The starting design was a 119-residue nanobody, modelled against the glutamine amidotransferase type-1 domain of GMP synthase [glutamine-hydrolyzing] from Synechococcus sp. Nothing here was measured in a lab: the structures and the effects on binding are all computed predictions. Residues are numbered sequentially along each chain, without an antibody numbering scheme.

Target: MLIILDFGSQYSELIARRIRETQVYSEVLSYRTTADQIRQLSPKGIILSGGPNSVYDDYAPVCDPEIWNLGIPVLGVCYGMQLMVQQLGGQVDRAERGEYGKAALVIDDPTDLLTNVEPGSTMWMSHGDSVKTMPEGFELLAHTDNTPCAAIADHQRKFYGVQFHPEVVHSVHGMALIRNFVYHICDCEPT

Starting nanobody: EVQLVESGGGVVQPGGSLRLSCAASGSISSALELAWYRQAPGKQRELVALIAEGGYTQSADSVKGRFTISRVNAKDTVYLQMNSLRPEDTALYYCYMFTIARGEAYEYWGQGTLVTVSS

Here is the predicted structure of the unmutated complex.
């Protein structure tokens, strides 16, 4: 099973739908779900949803930082990527220009997450903030003209972040990315 | 299915103002993005202004400081206030909504309202 932590975006519903299309069970849970509650569920992976907030604001929803110590693969999407970066010691700031709509993805390092995602694939962007500094242990996987850190990874801990929304049909090869996380990174099997 | 109907276009002199309205047949309160696009003759459609989830707004550089997008959820209506109009603002203006319905993301477009800026 996979857990989806909801940070207040309607995109969370689409994430759950895309996971069901992989024939893998998932549950959408509050971002307030503790690491101990997650451990009891024994998920094979965690997905952090998007959200409308900025991680540097005092009121921004945050996850339990002990989740990074569970030994479970994590995919952060949009806000979820930015939260991962912030909690792990990176930096997120307001972008000079937000990126909304379709953007061409430039692949910097084709890894297990980006397997079968062709260079130049169109991705759906919806963000006003940007990652300025990756945390220690992270490598750049992809960028766009306006988003220097569009996909990042810590391969050893299996932490992945994408600034775009692979869950919407407007992101070309978005399902390939989702399958790579679900089947190859999390080692889930369809039922 | 959501229908978007624009109104408020017309002919106006340079320096004038117009307010465009976009009436939706369904709720806009849960929309992920609401926007105005425009297409001038012989040009590609371009973003003019948007409202994103959480109330973030952004305008194209060419209209920054002159155009303001707004929404009134109780009326299911999106507005574009256009001030200090210039001849290069002449275009067909389209209302746009990106939202989730029945577990999928959909783009909805209006048919457009024409704005002509000429002396």
């Amino acid at each position: 099973m996979l857990i989806i932590l909801d940070f207040g975006s309607q995109y969370s519903e689409l994430i759950a739908r895309r996971i069901r299309e992989t024939q893998v069970y998932s549950e959408v849970l509050s971002y307030r779900t503790t690491a101990d509650q997650i451990r009891q569920l024994s998920p094979k992976g965690i997905i952090l949803s998007g959200g409308p907030n900025s991680v540097y604001d005092d009121y921004a929803p945050v996850c339990d930082p002990e989740i990074w110590n569970l030994g479970i693969p994590v995919l952060g999407v949009c806000y979820g990527m930015q939260l991962m970066v912030q909690q792990l010691g990176g930096q997120v700031d307001r972008a000079e220009r937000g990126e909304y709509g379709k953007a061409a993805l430039v692949i910097d390092d084709p890894t297990d997450l980006l397997t079968n995602v062709e260079p130049g694939s169109t991705m759906w962007m919806s963000h006003g903030d940007s990652v300025k500094t990756m945390p220690e242990g992270f490598e750049l996987l992809a960028h766009t003209d306006n988003t220097p850190c569009a996909a990042i990874a810590d391969h050893q801990r299996k932490f992945y972040g994408v600034q775009f929304h692979p869950e919407v049909v407007h992101s070309v090869h978005g399902m390939a990315l989702i399958r790579n996380f679900v089947y190859h990174i999390c080692d889930c099997e369809p039922t | 299915e959501v229908q978007l109907v624009e109104s408020g276009g017309g002919v106006v002199q340079p320096g004038g103002s117009l307010r465009l309205s976009c009436a939706a047949s369904g709720s806009i309160s849960s929309a992920l993005e609401l926007a105005w696009y425009r297409q001038a003759p012989g040009k590609q459609r371009e973003l003019v202004a948007l409202i994103a989830e959480g109330g973030y707004t952004q305008s194209a550089d060419s209209v920054k400081g002159r155009f303001t997008i707004s929404r009134v959820n109780a009326k299911d209506t999106v507005y574009l206030q256009m001030n200090s109009l210039r001849p290069e603002d002449t275009a067909l203006y389209y209302c746009y909504m990106f939202t989730i319905a029945r577990g999928e993301a959909y783009e909805y477009w209006g048919q457009g309202t024409l704005v002509t800026v000429s002396s």

All three of the binder's CDR loops met the target. CDR1 lay against target Q10 and Y11 and reached Y100, while CDR2 gathered around that same Y100 and extended to S9 and P52. CDR3 covered a largely nonpolar patch formed by target Y11, L14, W124, V168 and H170, and made polar contacts with the helical R17 and R18. From the framework, binder D61 formed a salt bridge with target R97.

Each mutant was built on the best design so far, called the baseline, and compared with it. Mutations always refer to the binder.

With G54D and E104Q swapped in, the nanobody ended up a far weaker predicted binder. G54 in CDR2 had only grazed target P52, while E104 in CDR3 had formed a salt bridge with target R18. Glutamine keeps glutamate's shape without its charge, and aspartate restricts a backbone that glycine leaves flexible. Either could have hurt, but the mutant had no reliable pose to show which.

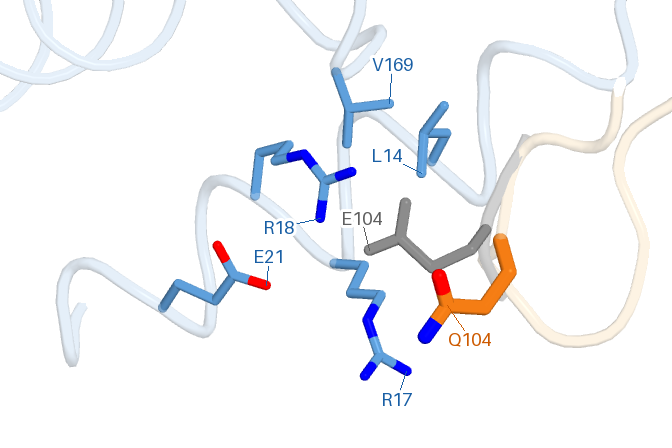
E104Q near target L14, R17, R18, E21 and V169, with the old side chain in gray, the new one in orange and target residues in blue. Dashes in these pictures mark polar contacts in a single prediction; the description keeps to bonds found in a majority of the models.

The computed outcome for S30T with Y96D was strongly negative for binding, and the model could not place the nanobody with confidence. S30 in CDR1 had hydrogen-bonded to target Q10 through its backbone, which threonine could in principle also do. Y96 in CDR3 had brushed target W124, and replacing its ring with a short acid may have unsettled the base of the loop.

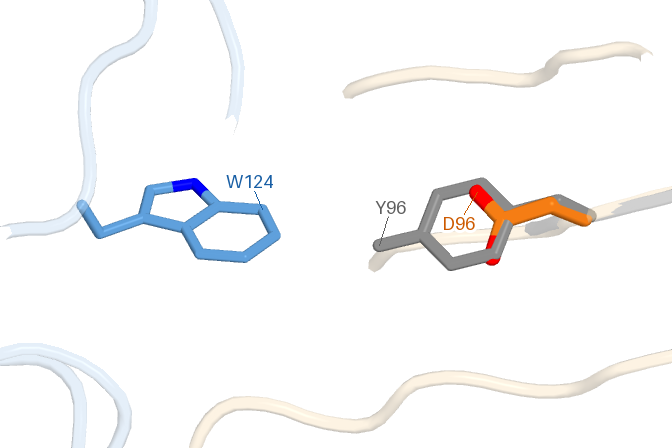
Y96D beside target W124, with the mutant laid onto the baseline's pose.

Here's what F98Y, A105I and E107S did together: they sharply lowered predicted affinity. In CDR3, F98 had nestled among target Y11, W124 and H170, A105 had rested on V168, and E107 had lain against W124 and H170. No dependable pose emerged. An added hydroxyl, a bulkier branched side chain and a shortened one may have been too much remodelling for this patch.

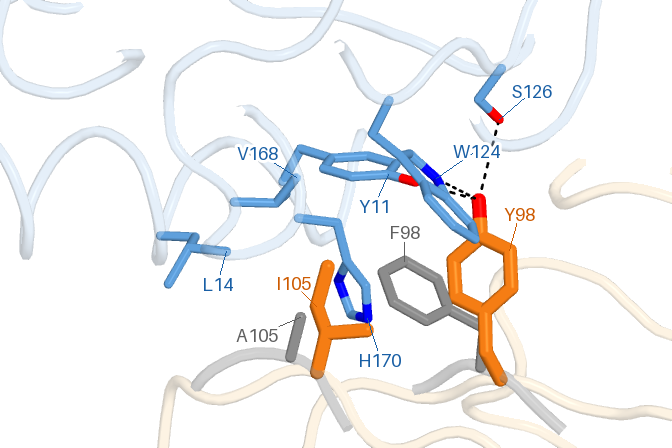
F98Y and A105I among target Y11, L14, W124, S126, V168 and H170.

L32I, E53T and E107D seemed to diminish modelled affinity severely, leaving no convincing pose. L32 in CDR1 had leaned on target Y11, and E53 in CDR2 had hydrogen-bonded to target S9 and the backbone of Q10. Isoleucine moves the branch point toward the backbone, while threonine and aspartate have less reach than glutamate. Even modest changes of shape may add up when made across all three loops.

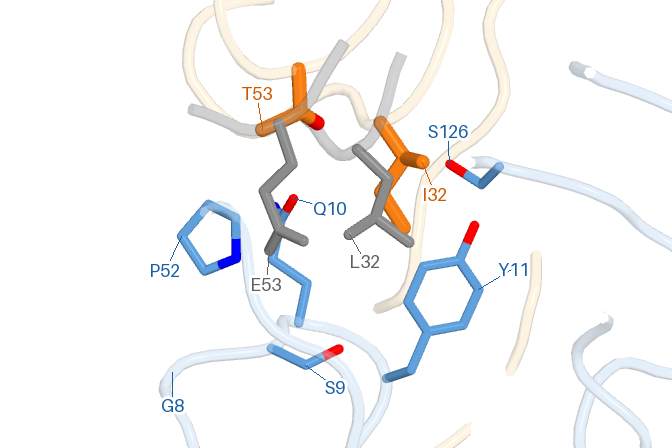
E53T and L32I near target G8, S9, Q10, Y11, P52 and S126.

The E33M and Y106H mutant was expected to bind the target more avidly than the baseline. E33 in CDR1 had lain against target Y100 and hydrogen-bonded to S126. Methionine gave up that bond but touched both Y100 and W124, and a flexible nonpolar chain plausibly suits those aromatic rings better than a carboxylate does. In CDR3, H106 just reached target H170 where the tyrosine had made no lasting contact, and binder E107 came away from W124. The two mutations were not tested apart, and both went into the new baseline.

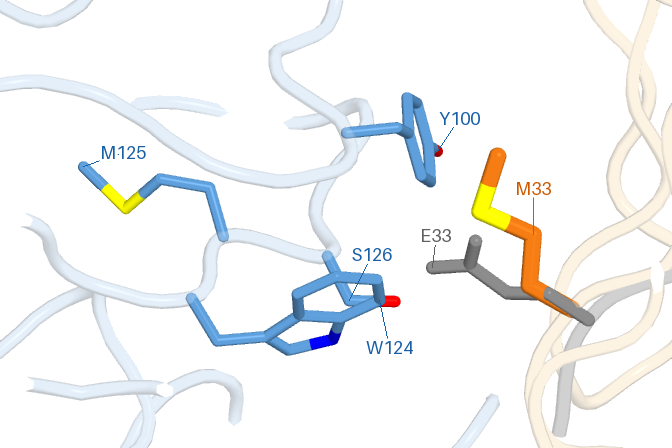
E33M beside target Y100, W124, M125 and S126.

Relative to that baseline, I100L with A105L greatly weakened the predicted association. Binder I100 in CDR3 had spanned target Q10, E13 and L14, whereas leucine kept only E13. L105 held on to target V168 and added L14. However, the salt bridges from binder E104 to target R18 and from binder E107 to target K102 both disappeared, although E107 gained a hydrogen bond to H170. The new leucines may have nudged the loop away from its charged partners.

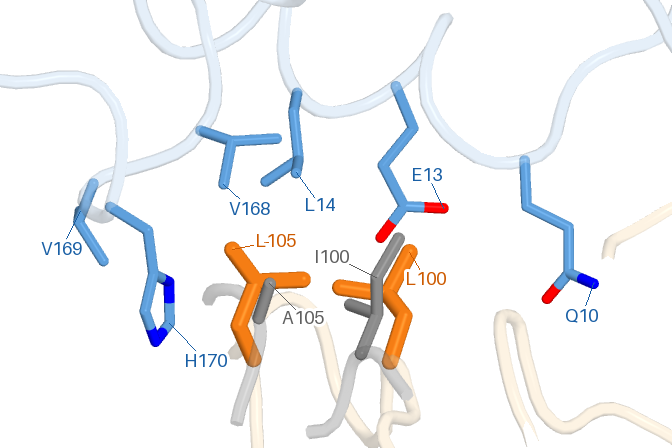
I100L and A105L near target Q10, E13, L14, V168, V169 and H170.

Swapping in S29D, E104L and A105T left a much weaker binder in the model. Position 29 in CDR1 had no steady contact before or after. In the baseline, E104 paired with both target R17 and R18, but leucine could only rest against R17. T105 touched target L14 instead of V168, and binder E107 lost its bridge to K102. Binder I100 picked up target Y11, which was probably poor compensation for the missing charge pairs.

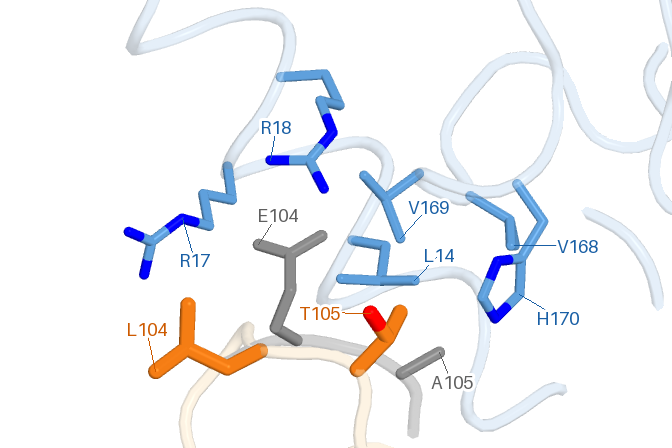
E104L and A105T near target L14, R17, R18, V168, V169 and H170.

For S30N with R102S, the computed effect on binding was about flat. N30 kept the backbone hydrogen bond to target Q10 and added some packing against it. At binder position 102 in CDR3, serine skimmed target R17 just as arginine had. Neither original side chain appeared to be doing much, and the baseline stayed as it was.

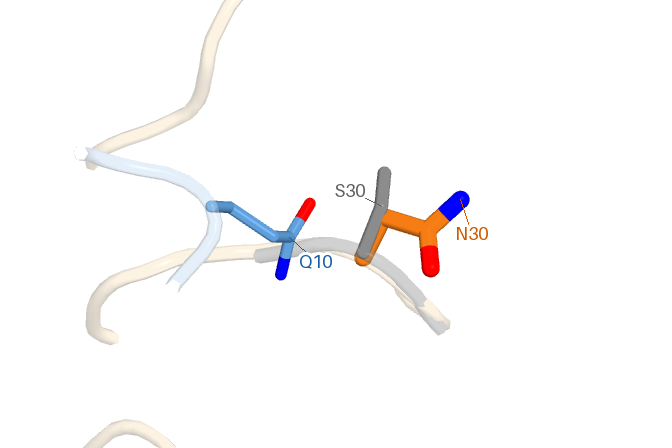
S30N beside target Q10.

As for what S30G and E104D did, they kept predicted affinity roughly unchanged and were not carried forward. Glycine preserved the bond to target Q10, as befits a contact made by the backbone. The shorter D104 lost its salt bridge to target R17 but kept the one to R18, suggesting that an acid within reach of R18 was enough here.

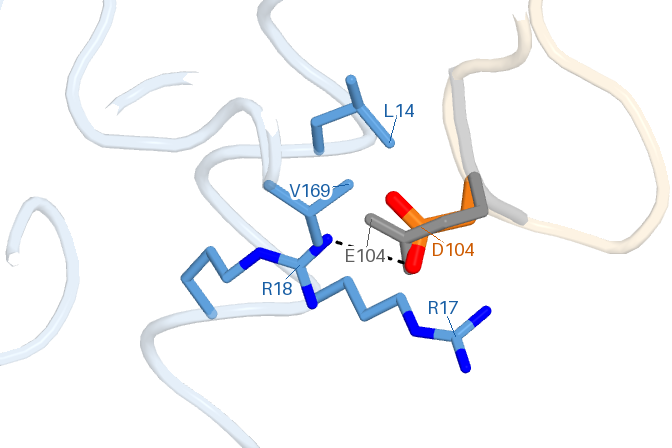
E104D near target L14, R17, R18 and V169.

L50W, E104N and H106N seemed to cut computed affinity heavily. W50 in CDR2 still sat against target Y100, and N106 lost the faint touch on target H170. The clearest change was at N104, which resembles aspartate without the charge and merely grazed target L14 and R17, forming no salt bridges. Binder I100 traded target Q10 for Y11, and small gains for binder E53 and E107 did not rescue the design.

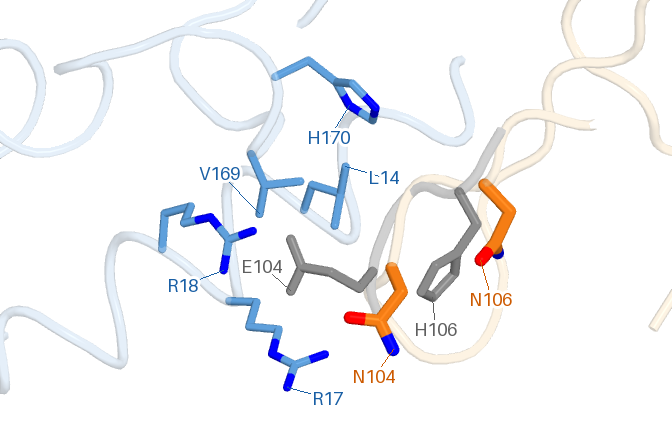
E104N and H106N near target L14, R17, R18, V169 and H170.

The E53I, Y56W and F98W mutant was predicted to bind far less avidly than the baseline, and it had no trustworthy pose. Isoleucine could not supply the side-chain hydrogen bonding that E53 offered around target S9 and Q10. The tryptophans also needed more room, both where Y56 in CDR2 had met target Y100 and where F98 had fitted among target Y11, W124 and H170. Lost polarity and crowding were both possible causes.

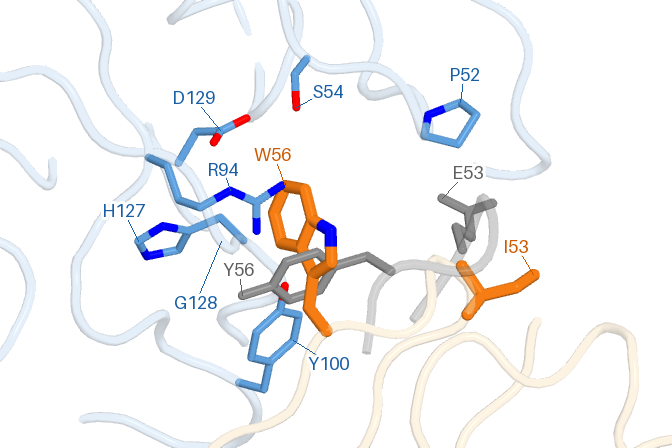
Y56W and E53I near target P52, S54, R94, Y100, H127, G128 and D129.

Compared with the baseline, L50F and G54A weakened the modelled association by a wide margin. L50 had packed against target Y100, and G54 had been at the very edge of target P52. A rigid phenyl ring may have fitted poorly beside Y100, or alanine may have altered the CDR2 turn. With the pose unresolved, the contacts offered no answer.

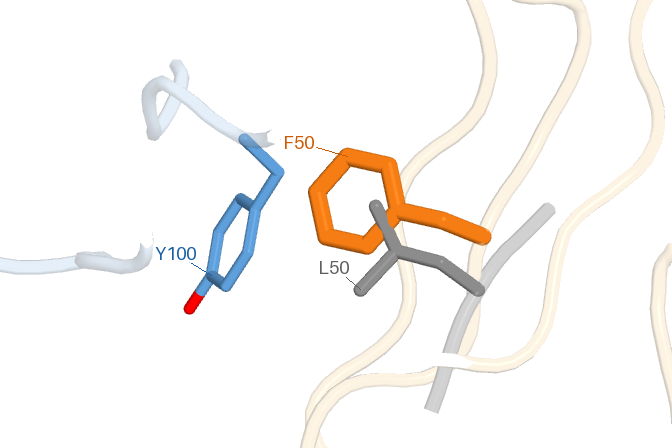
L50F beside target Y100.

Put in A52L, A105V and E107S, and the result was a far weaker predicted binder that could not be confidently positioned. Binder A52 in CDR2 and A105 in CDR3 had sat against target Y100 and V168 respectively, and close contact by an alanine often means little room to spare. Serine at 107 also removed the charge that had paired with target K102.

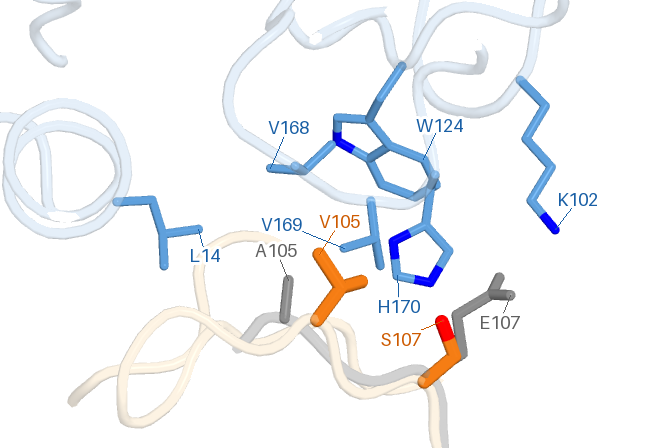
A105V and E107S near target L14, K102, W124, V168, V169 and H170, with the mutant laid onto the baseline's pose.

Computed against the baseline, S29Y, L32N and G103Y came out negative for binding. Y29 found no stable partner. N32 exchanged leucine's packing on target Q10 and Y11 for a hydrogen bond to Q10, while Y103 in CDR3 exchanged a backbone bond to target R17 for packing on E13 and R17. Binder S30 lost its bond to Q10 and binder E53 let go of S9, though binder Q58 and S59 gained contacts with target R97. The weakened grip around target S9 to Y11 may have outweighed the gains.

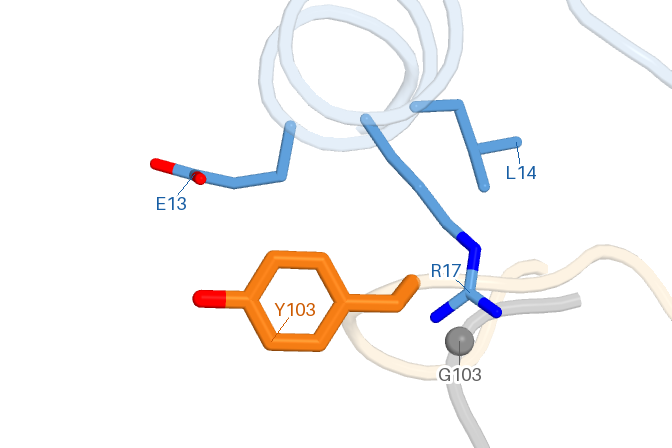
G103Y near target E13, L14 and R17.

Here's what L32S and E53T did to the binder: they lowered its predicted affinity drastically. Serine offered little to replace leucine's nonpolar surface against target Q10 and Y11, and threonine was probably too short to reproduce glutamate's bonds to S9 and Q10. Both mutations bore on the same stretch of the target, and no credible pose remained.

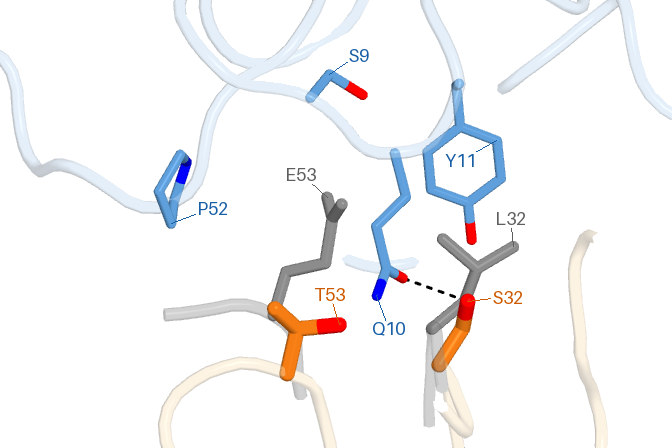
E53T and L32S near target S9, Q10, Y11 and P52.

L32F, L50R and F98Y appeared to reduce computed affinity steeply, also without a settled pose. Binder L32 and F98 had both leaned on target Y11, so enlarging them together may have crowded it. Arginine at 50 also brought a charge to what had been a nonpolar contact with target Y100.

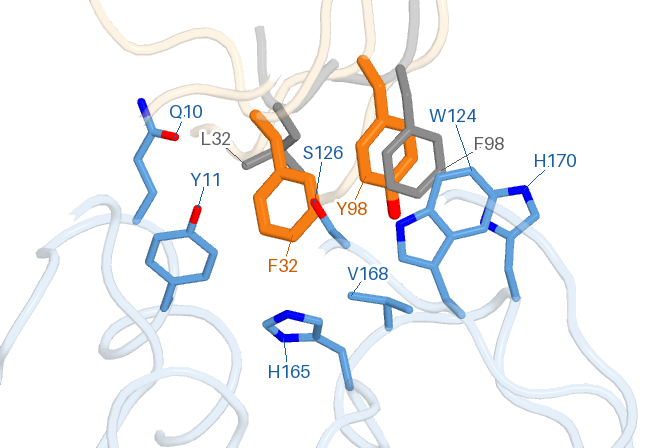
F98Y and L32F among target Q10, Y11, W124, S126, H165, V168 and H170.

According to the model, the G54E, Y56R and G103N mutant should bind more avidly than the baseline. Where glycine had barely met target P52, E54 hydrogen-bonded to target Y100. R56 left the tyrosine's place on Y100 and bonded to the backbone of target A95 and G128. It also lay against target R94, so those bonds may have offset the closeness of like charges. N103 retained the backbone bond to target R17.

Around them, binder Q58 and S59 engaged target R97, and binder E53 swapped its hold on target S9 and the Q10 backbone for a different hydrogen bond to Q10. No single mutation could be credited, and all three entered the new baseline.

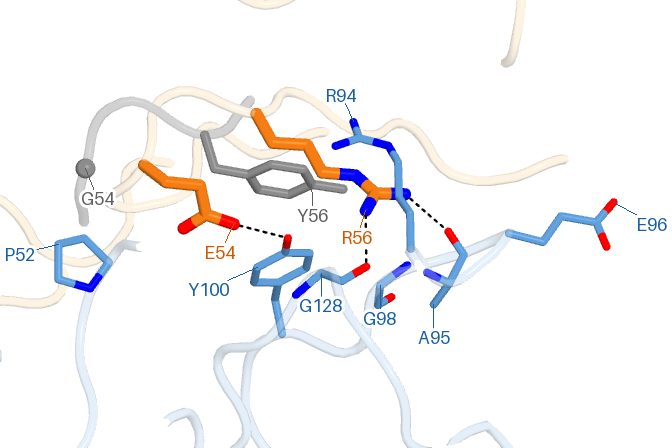
Y56R and G54E near target P52, R94, A95, E96, G98, Y100 and G128.

Relative to this baseline, R56Y with E104T greatly weakened the predicted association. The restored tyrosine returned to target Y100 and gave up the bonds to A95 and G128. T104 hydrogen-bonded to target R17 but could form no salt bridge with it or with R18, and binder S30 and I100 both lost contact with target Q10. Earlier baselines had accommodated Y56, which casts suspicion on the missing acid, though the two effects were not separated.

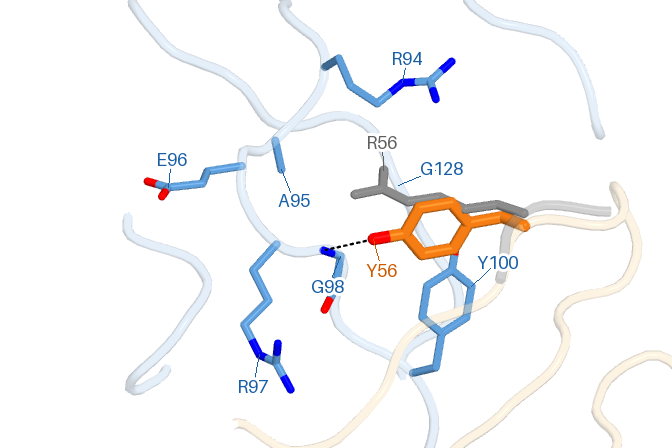
R56Y near target R94, A95, E96, R97, G98, Y100 and G128.

The best design overall therefore carried E33M, G54E, Y56R, G103N and Y106H. It was predicted to bind better than the start, with moderate confidence in its modelled interface.

Final nanobody: EVQLVESGGGVVQPGGSLRLSCAASGSISSALMLAWYRQAPGKQRELVALIAEEGRTQSADSVKGRFTISRVNAKDTVYLQMNSLRPEDTALYYCYMFTIARNEAHEYWGQGTLVTVSS

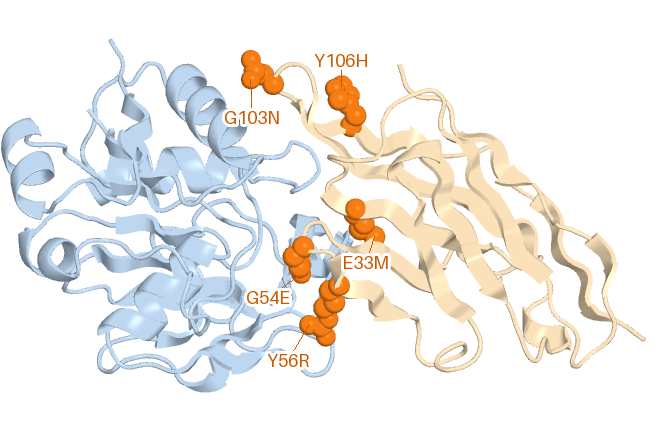
The whole final complex, with the target in pale blue, the binder in pale orange and the side chains that differ from the start as orange spheres.

Every mutant combined several changes, so what this target wants has to be inferred from patterns. The predictions favored well-fitted nonpolar side chains on its aromatic and aliphatic surfaces: binder L32, F98 and I100 around target Y11, M33 between target Y100 and W124, L50 and A52 on Y100, and a small A105 on V168. Mutants that enlarged positions 50, 52, 98 or 105, or replaced L32, all fared worse.

Around that core, the predictions favored an acid at binder position 104 facing target R17 and R18, with glutamate or aspartate serving and every mutant with a neutral replacement falling far behind. They also favored keeping binder E107 near target K102 and E53 near target Q10, and the best design paired E54 and R56 with target Y100 and the nearby loop backbone. Binder positions 30 and 102 looked more forgiving. The changes to avoid, on this computed evidence, were removing or neutralizing the interface acids and forcing extra bulk into contacts that already fitted.